# Minibinder substitutions against archaeal ribosomal protein uL6

The target is archaeal uL6, a protein of the large ribosomal subunit. Its site combines nonpolar and aromatic side chains on β-strands with neighboring loops, part of a helix and several charged groups.

Target sequence: MDTSTKSVSASVAIPEGVRMTVSGSLVRVEGAKGRVEKDFSHTPAVFRLGDGGLVIEVPGRSRRSKALLGTIKSHIEGMIVGVTKGYTYRLKIISSHFPITVKVEGRRVSIENFIGERYKRYAEIVGETTVKVKEEDVIVSGPDKEAVGQTAANIENACKISRKDPRKFLDGIYIYQKEVGLA

Starting minibinder: GGERERELRELREAAMERVRMAFRKLGPASEVRMFVDRMAEQLDPAQQRVLEGVFEEVKREVQ

Here is the predicted structure of the unmutated complex.
Amino acid sequence: MDTSTKSVSASVAIPEGVRMTVSGSLVRVEGAKGRVEKDFSHTPAVFRLGDGGLVIEVPGRSRRSKALLGTIKSHIEGMIVGVTKGYTYRLKIISSHFPITVKVEGRRVSIENFIGERYKRYAEIVGETTVKVKEEDVIVSGPDKEAVGQTAANIENACKISRKDPRKFLDGIYIYQKEVGLA
Amino acid sequence: GGERERELRELREAAMERVRMAFRKLGPASEVRMFVDRMAEQLDPAQQRVLEGVFEEVKREVQ
Repeated sequence: MDTSTKSVSASVAIPEGVRMTVSGSLVRVEGAKGRVEKDFSHTPAVFRLGDGGLVIEVPGRSRRSKALLGTIKSHIEGMIVGVTKGYTYRLKIISSHFPITVKVEGRRVSIENFIGERYKRYAEIVGETTVKVKEEDVIVSGPDKEAVGQTAANIENACKISRKDPRKFLDGIYIYQKEVGLA
Repeated sequence: GGERERELRELREAAMERVRMAFRKLGPASEVRMFVDRMAEQLDPAQQRVLEGVFEEVKREVQ
């Protein structure tokens, strides 16, 4: 049995207004809202640009190979959405007794007065991600879904409390909406 | 024991207040659902069950 001839493949259409380049396993996507790249060298996938779009090939025909192919295809489709439309995650500031002040300070977000603490907590802004604070909303947007998601997660995680005394404090800043589009 | 039961009752009270606040500030149950799911990630399974019960109770109150 010659296993070198077994593979699964899929294609991704490249819409008008989107430029895609491939260098080995590095896929770059550029559109009206920005540019995003992802290095897939950790996978056995092979990438080729053709007249009909990007072709993705994964060795083997196993359930695992098919799942990997689907994951990679979905990721690249998400990159195209990001550079054409963008991504926005919206977080809500929730506090009972200690009003939380949130500020954007360069490439980080400061969180003041969380549960009455005198020290500030900080969350790093990742990549080409913009954070805006409006009243009790924290709006995280950009072309790179992974960066937007990670930045939003950093903000949530900055408000995590030690498990020794969490029971009277569910204050925090929580994601309540994930949407396509820049805010 | 008794301390764990007290802890869960206190959690329930805190959760009731925050989930009611979330419904007032957000409105749609789908947004509150996501909010509650994010809050639950820091909790253990027993605490998660309490929070889920709170979500369903408050949802019935506002509908």

The 63-residue binder meets the site with two helices; every residue numbered above 63 here belongs to the target. All structures, and all gains, losses and neutral effects, are computational estimates rather than measurements. Each round alters the working design, the best so far, beginning with the starting sequence.

## Round 1: leucine 26 to phenylalanine

Leu26, in the binder's first helix, rests against the target's Lys92 and Tyr176. Phenylalanine here is predicted to impair binding greatly. The ring touches the same two residues, so the contacts do not explain the loss, though its bulk may fit poorly.

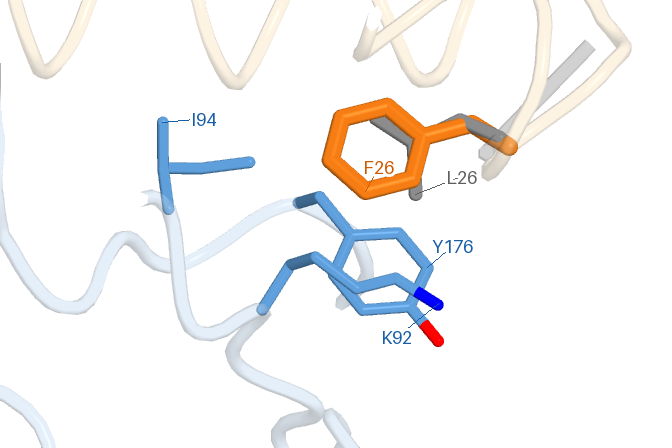
Leucine 26 (gray) to phenylalanine (orange), with target Lys92, Ile94 and Tyr176 in blue. In every panel, a dashed line is a polar contact in that particular model; the discussion ignores those that don't recur across predictions.

## Round 2: arginine 38 to lysine

Arg38, in the second helix, forms a salt bridge with target Glu156 and lies against Tyr174 and Ile175. The prediction for lysine is severely impaired binding. Lys38 keeps the bridge and hydrogen-bonds to Asn157 but loses Ile175, while the first helix sheds contacts with Ile94 and Leu170. Charge alone seems insufficient without arginine's reach and flat guanidinium group.

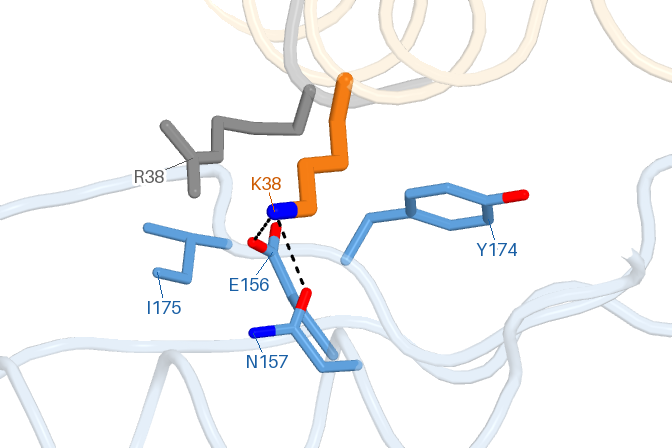
Arginine 38 to lysine, with target Glu156, Asn157, Tyr174 and Ile175.

## Round 3: arginine 18 to glutamate

From the first helix, Arg18 touches target Ile94 and Leu170 and forms a salt bridge with Asp171. Glutamate is predicted to impair binding sharply. The complex cannot be modelled reliably, but repulsion from Asp171 is a plausible contributor.

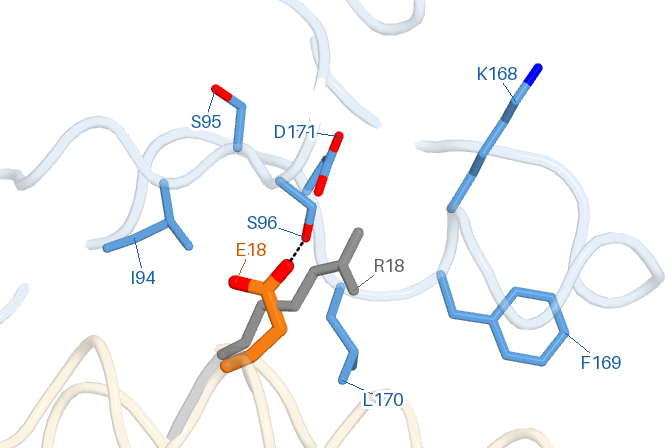
Arginine 18 to glutamate, with target Ile94, Leu170 and Asp171.

## Round 4: glutamate 31 to glycine

Glu31, in the second helix, contacts target Tyr176 and hydrogen-bonds to Gln177. With glycine, predicted binding is impaired. Gly31 only grazes Tyr176 and lacks the hydrogen bond; its flexibility may also loosen the helix.

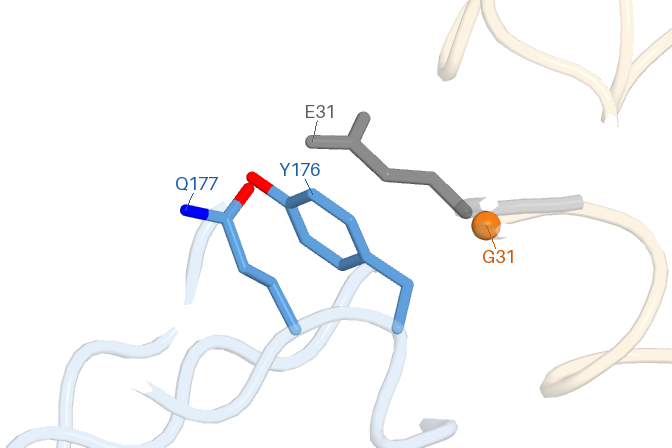
Glutamate 31 to glycine, with target Tyr176 and Gln177.

## Round 5: methionine 34 to phenylalanine

Met34, also in the second helix, lies along the target from Ile175 to Lys178. Phenylalanine is expected to impair binding substantially. It misses Gln177, and the binder's Glu31 loses its hydrogen bond to that residue. A rigid ring probably follows this surface less well than flexible methionine.

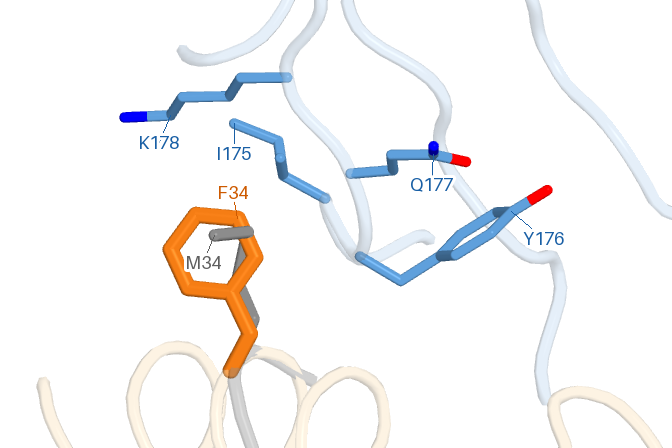
Methionine 34 to phenylalanine, with target Ile175 through Lys178.

## Round 6: arginine 18 to alanine

Alanine shortens the side chain that reaches target Ile94, Leu170 and Asp171. A large impairment of binding is predicted. Ala18 retains only Leu170, and the binder's Glu17 loses its hydrogen bond to Ser96. Removing arginine's salt bridge and packing thus appears costly even without charge reversal.

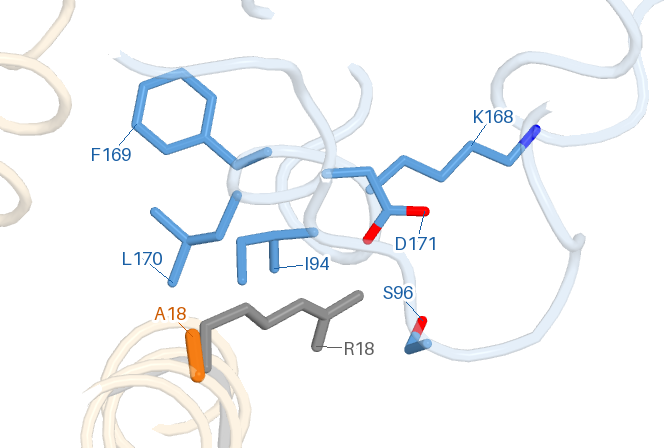
Arginine 18 to alanine, with target Ile94, Ser96, Leu170 and Asp171.

## Round 7: methionine 34 to glutamate

This substitution places a charge where Met34 meets target Ile175 through Lys178. It is predicted to impair binding heavily. Glu34 touches only Tyr176; nearby, Glu31 loses its bond to Gln177 and Arg38 its contact with Tyr174. A carboxylate, which is costly to shield from water, likely cannot replace methionine's nonpolar packing.

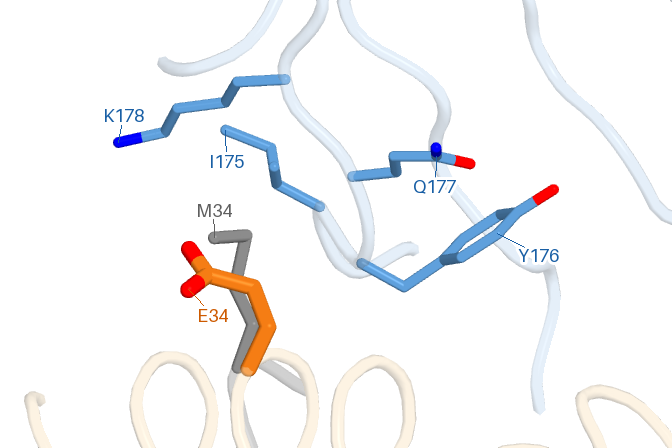
Methionine 34 to glutamate, with target Ile175 through Lys178.

## Round 8: glutamate 17 to valine

In the still unchanged working design, Glu17 on the first helix hydrogen-bonds to target Ser96. Valine is predicted to improve binding and is carried forward. Val17 only brushes Ser96, so its contacts do not account for the gain. The hydrogen bond may have been worth little in competition with water.

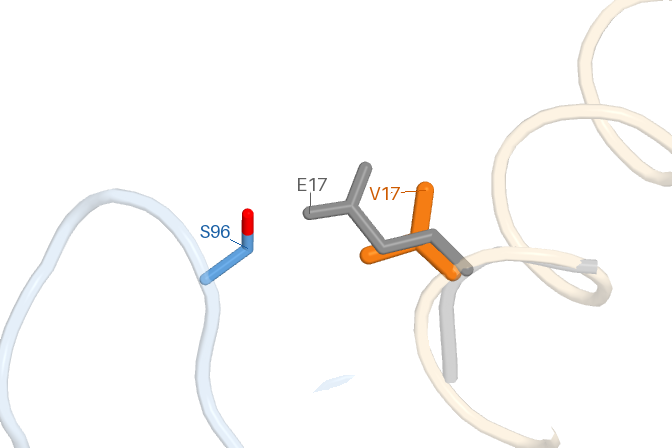
Glutamate 17 to valine, with target Ser96.

## Round 9: methionine 21 to isoleucine

With Val17 in place, Met21 on the first helix touches target Ile94, Ser95 and Ser96. Isoleucine impairs predicted binding, so methionine stays. Ile21 reaches only Ile94, suggesting that the shorter, branched chain cannot extend to the serine loop in this design.

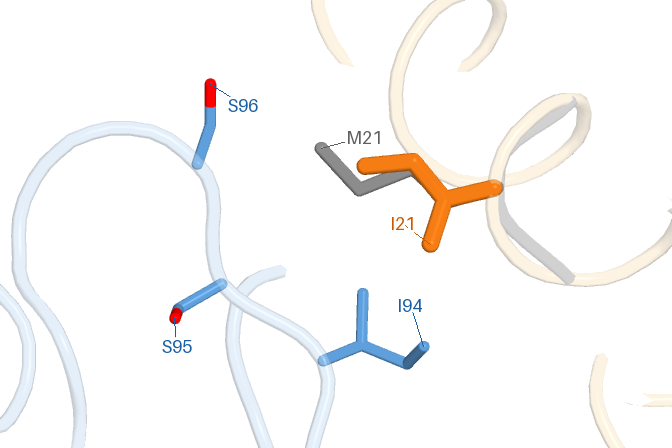
Methionine 21 to isoleucine, with target Ile94, Ser95 and Ser96.

## Round 10: arginine 38 to glycine

Glycine removes the side chain that pairs with target Glu156 and covers Tyr174 and Ile175. Binding is predicted to be greatly impaired. Gly38 hardly reaches Glu156 or Tyr174, the binder's Glu41 now sits near the like-charged Glu156, and Met21 loses both serines. Lost packing and uncompensated negative charge probably both contribute.

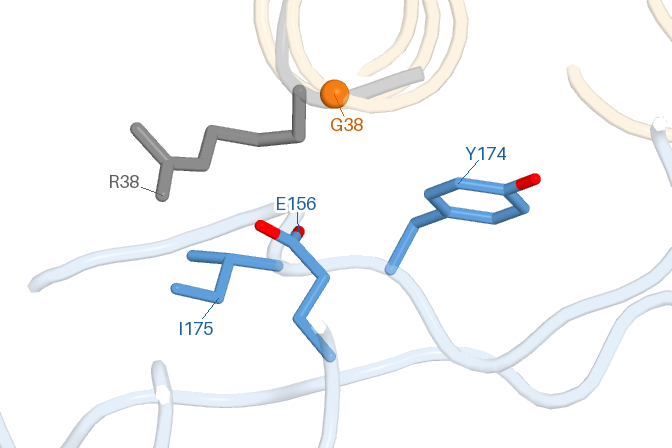
Arginine 38 to glycine, with target Glu156, Tyr174 and Ile175.

## Round 11: leucine 26 to tryptophan

Tryptophan replaces the leucine lying against target Lys92 and Tyr176. The computed effect is a severe impairment of binding. No trustworthy bound arrangement emerges, but together with phenylalanine, the result suggests too little room for an aromatic ring.

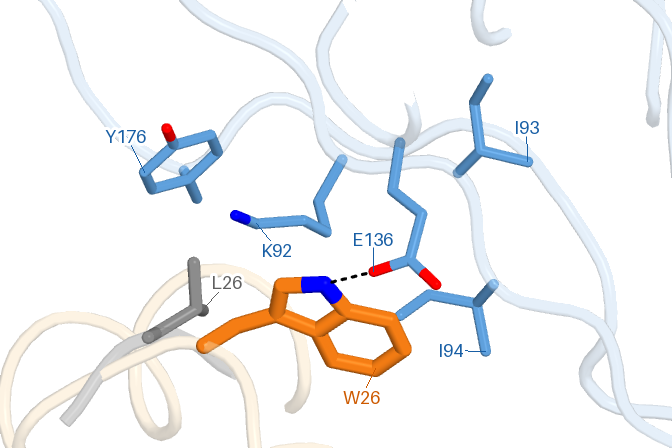
Leucine 26 to tryptophan, with target Lys92, Glu136 and Tyr176.

## Round 12: methionine 34 to tyrosine

In the working design, Met34 contacts target Ile175, Tyr176 and Gln177. Tyrosine is predicted to impair binding strongly. The binder's placement is too uncertain to assign contacts. All three replacements are consistent with a need for both flexibility and nonpolar character here.

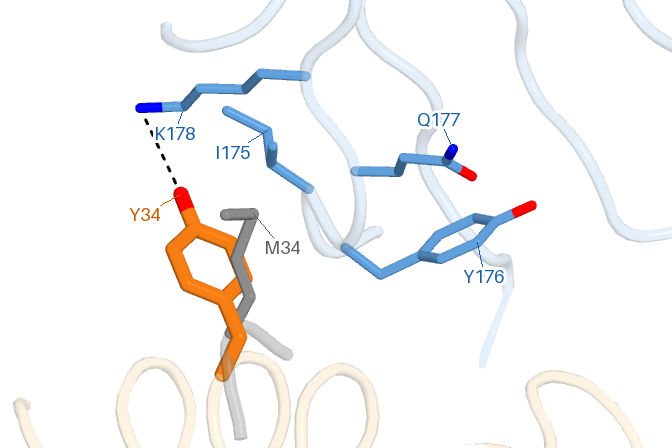
Methionine 34 to tyrosine, with target Ile175 through Lys178.

## Round 13: phenylalanine 35 to valine

Phe35, on the second helix, sits against target Ile94 and Tyr174. Valine is predicted to improve binding and joins Val17 in the working design. Val35 touches Tyr174 and Tyr176, the binder's Lys25 gains a hydrogen bond to the Ile93 backbone, and its Leu43 meets Lys168 and Leu170. In exchange, Met34 loses Gln177, Arg38 loses Ile175 and Gln42 loses its hydrogen bond to Tyr174. The smaller side chain may let the helices settle more favorably across the site.

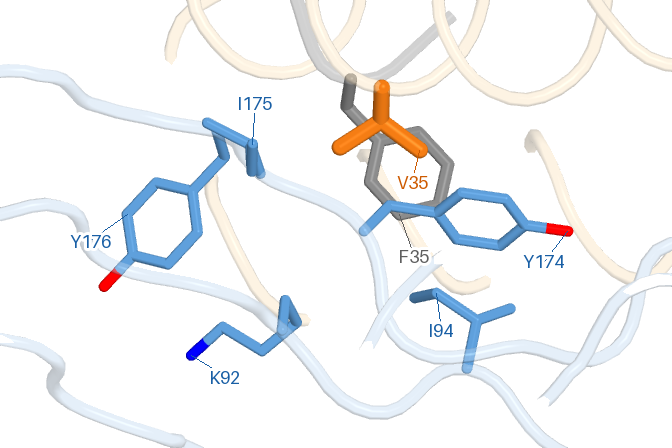
Phenylalanine 35 to valine, with target Ile94, Tyr174 and Tyr176.

## Round 14: methionine 21 to isoleucine

This substitution recurs with Val35 present and Met21 still spanning target Ile94 through Ser96. Predicted binding is essentially unchanged, and the working design keeps methionine. Ile21 now touches Ser96 as well as Ile94, which may explain why it is tolerated better than in round 9. A substitution's effect can depend on the surrounding sequence.

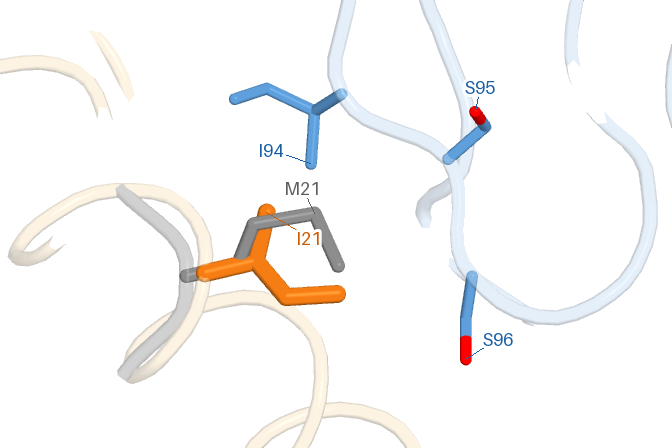
Methionine 21 to isoleucine, with target Ile94 through Ser96.

## Round 15: arginine 18 to isoleucine

Arg18 now hydrogen-bonds to the backbone of target Phe169, besides touching Ile94 and Leu170 and pairing with Asp171. Isoleucine is predicted to impair binding, and arginine stays. Ile18 contacts Ile94 through Ser96, Leu170 and Asp171 but makes neither polar interaction. The binder's Glu7, Leu11 and Ala14 also lose Pro166, Lys168 and Phe169, respectively. Broader nonpolar contact apparently cannot replace arginine's hold on this loop.

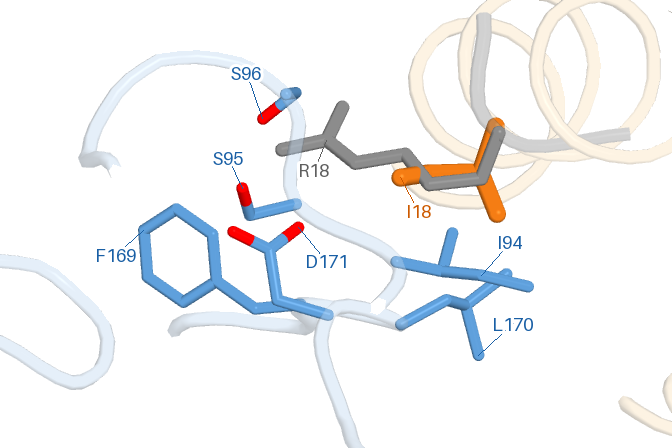
Arginine 18 to isoleucine, with target Ile94, Phe169, Leu170 and Asp171.

## The final design and what the target favors

The best design of the series combines glutamate 17 to valine with phenylalanine 35 to valine, and is predicted to bind far better than the start.

Final sequence: GGERERELRELREAAMVRVRMAFRKLGPASEVRMVVDRMAEQLDPAQQRVLEGVFEEVKREVQ

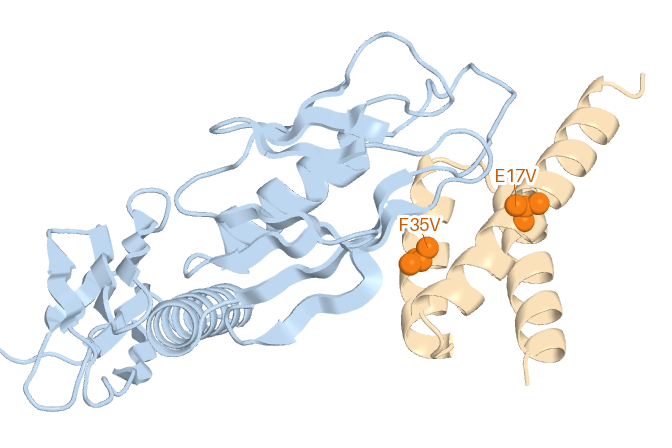
The final complex, with the target pale blue, the binder pale orange and the substituted Val17 and Val35 as orange spheres.

The predictions favor two arginine anchors on the binder: Arg18 against target Asp171 and its loop, and Arg38 against Glu156 and Tyr174. Every replacement tried at either position impairs predicted binding, even lysine at 38.

Along the target's strands, they favor nonpolar, nonaromatic side chains: leucine at 26, flexible methionine at 34 and compact valine at 35, all touching Tyr176. Methionine suits position 21, with isoleucine comparable only alongside Val35, and valine is preferred to glutamate at 17. The binder's Lys25 pairs with Glu136, while Leu11, Met39 and Leu43 gather around Leu170, although no substitution tests these positions.

The predictions argue against aromatic rings at 26, 34 and 35, negative charge at 18 and 34, and glycine at 31 and 38.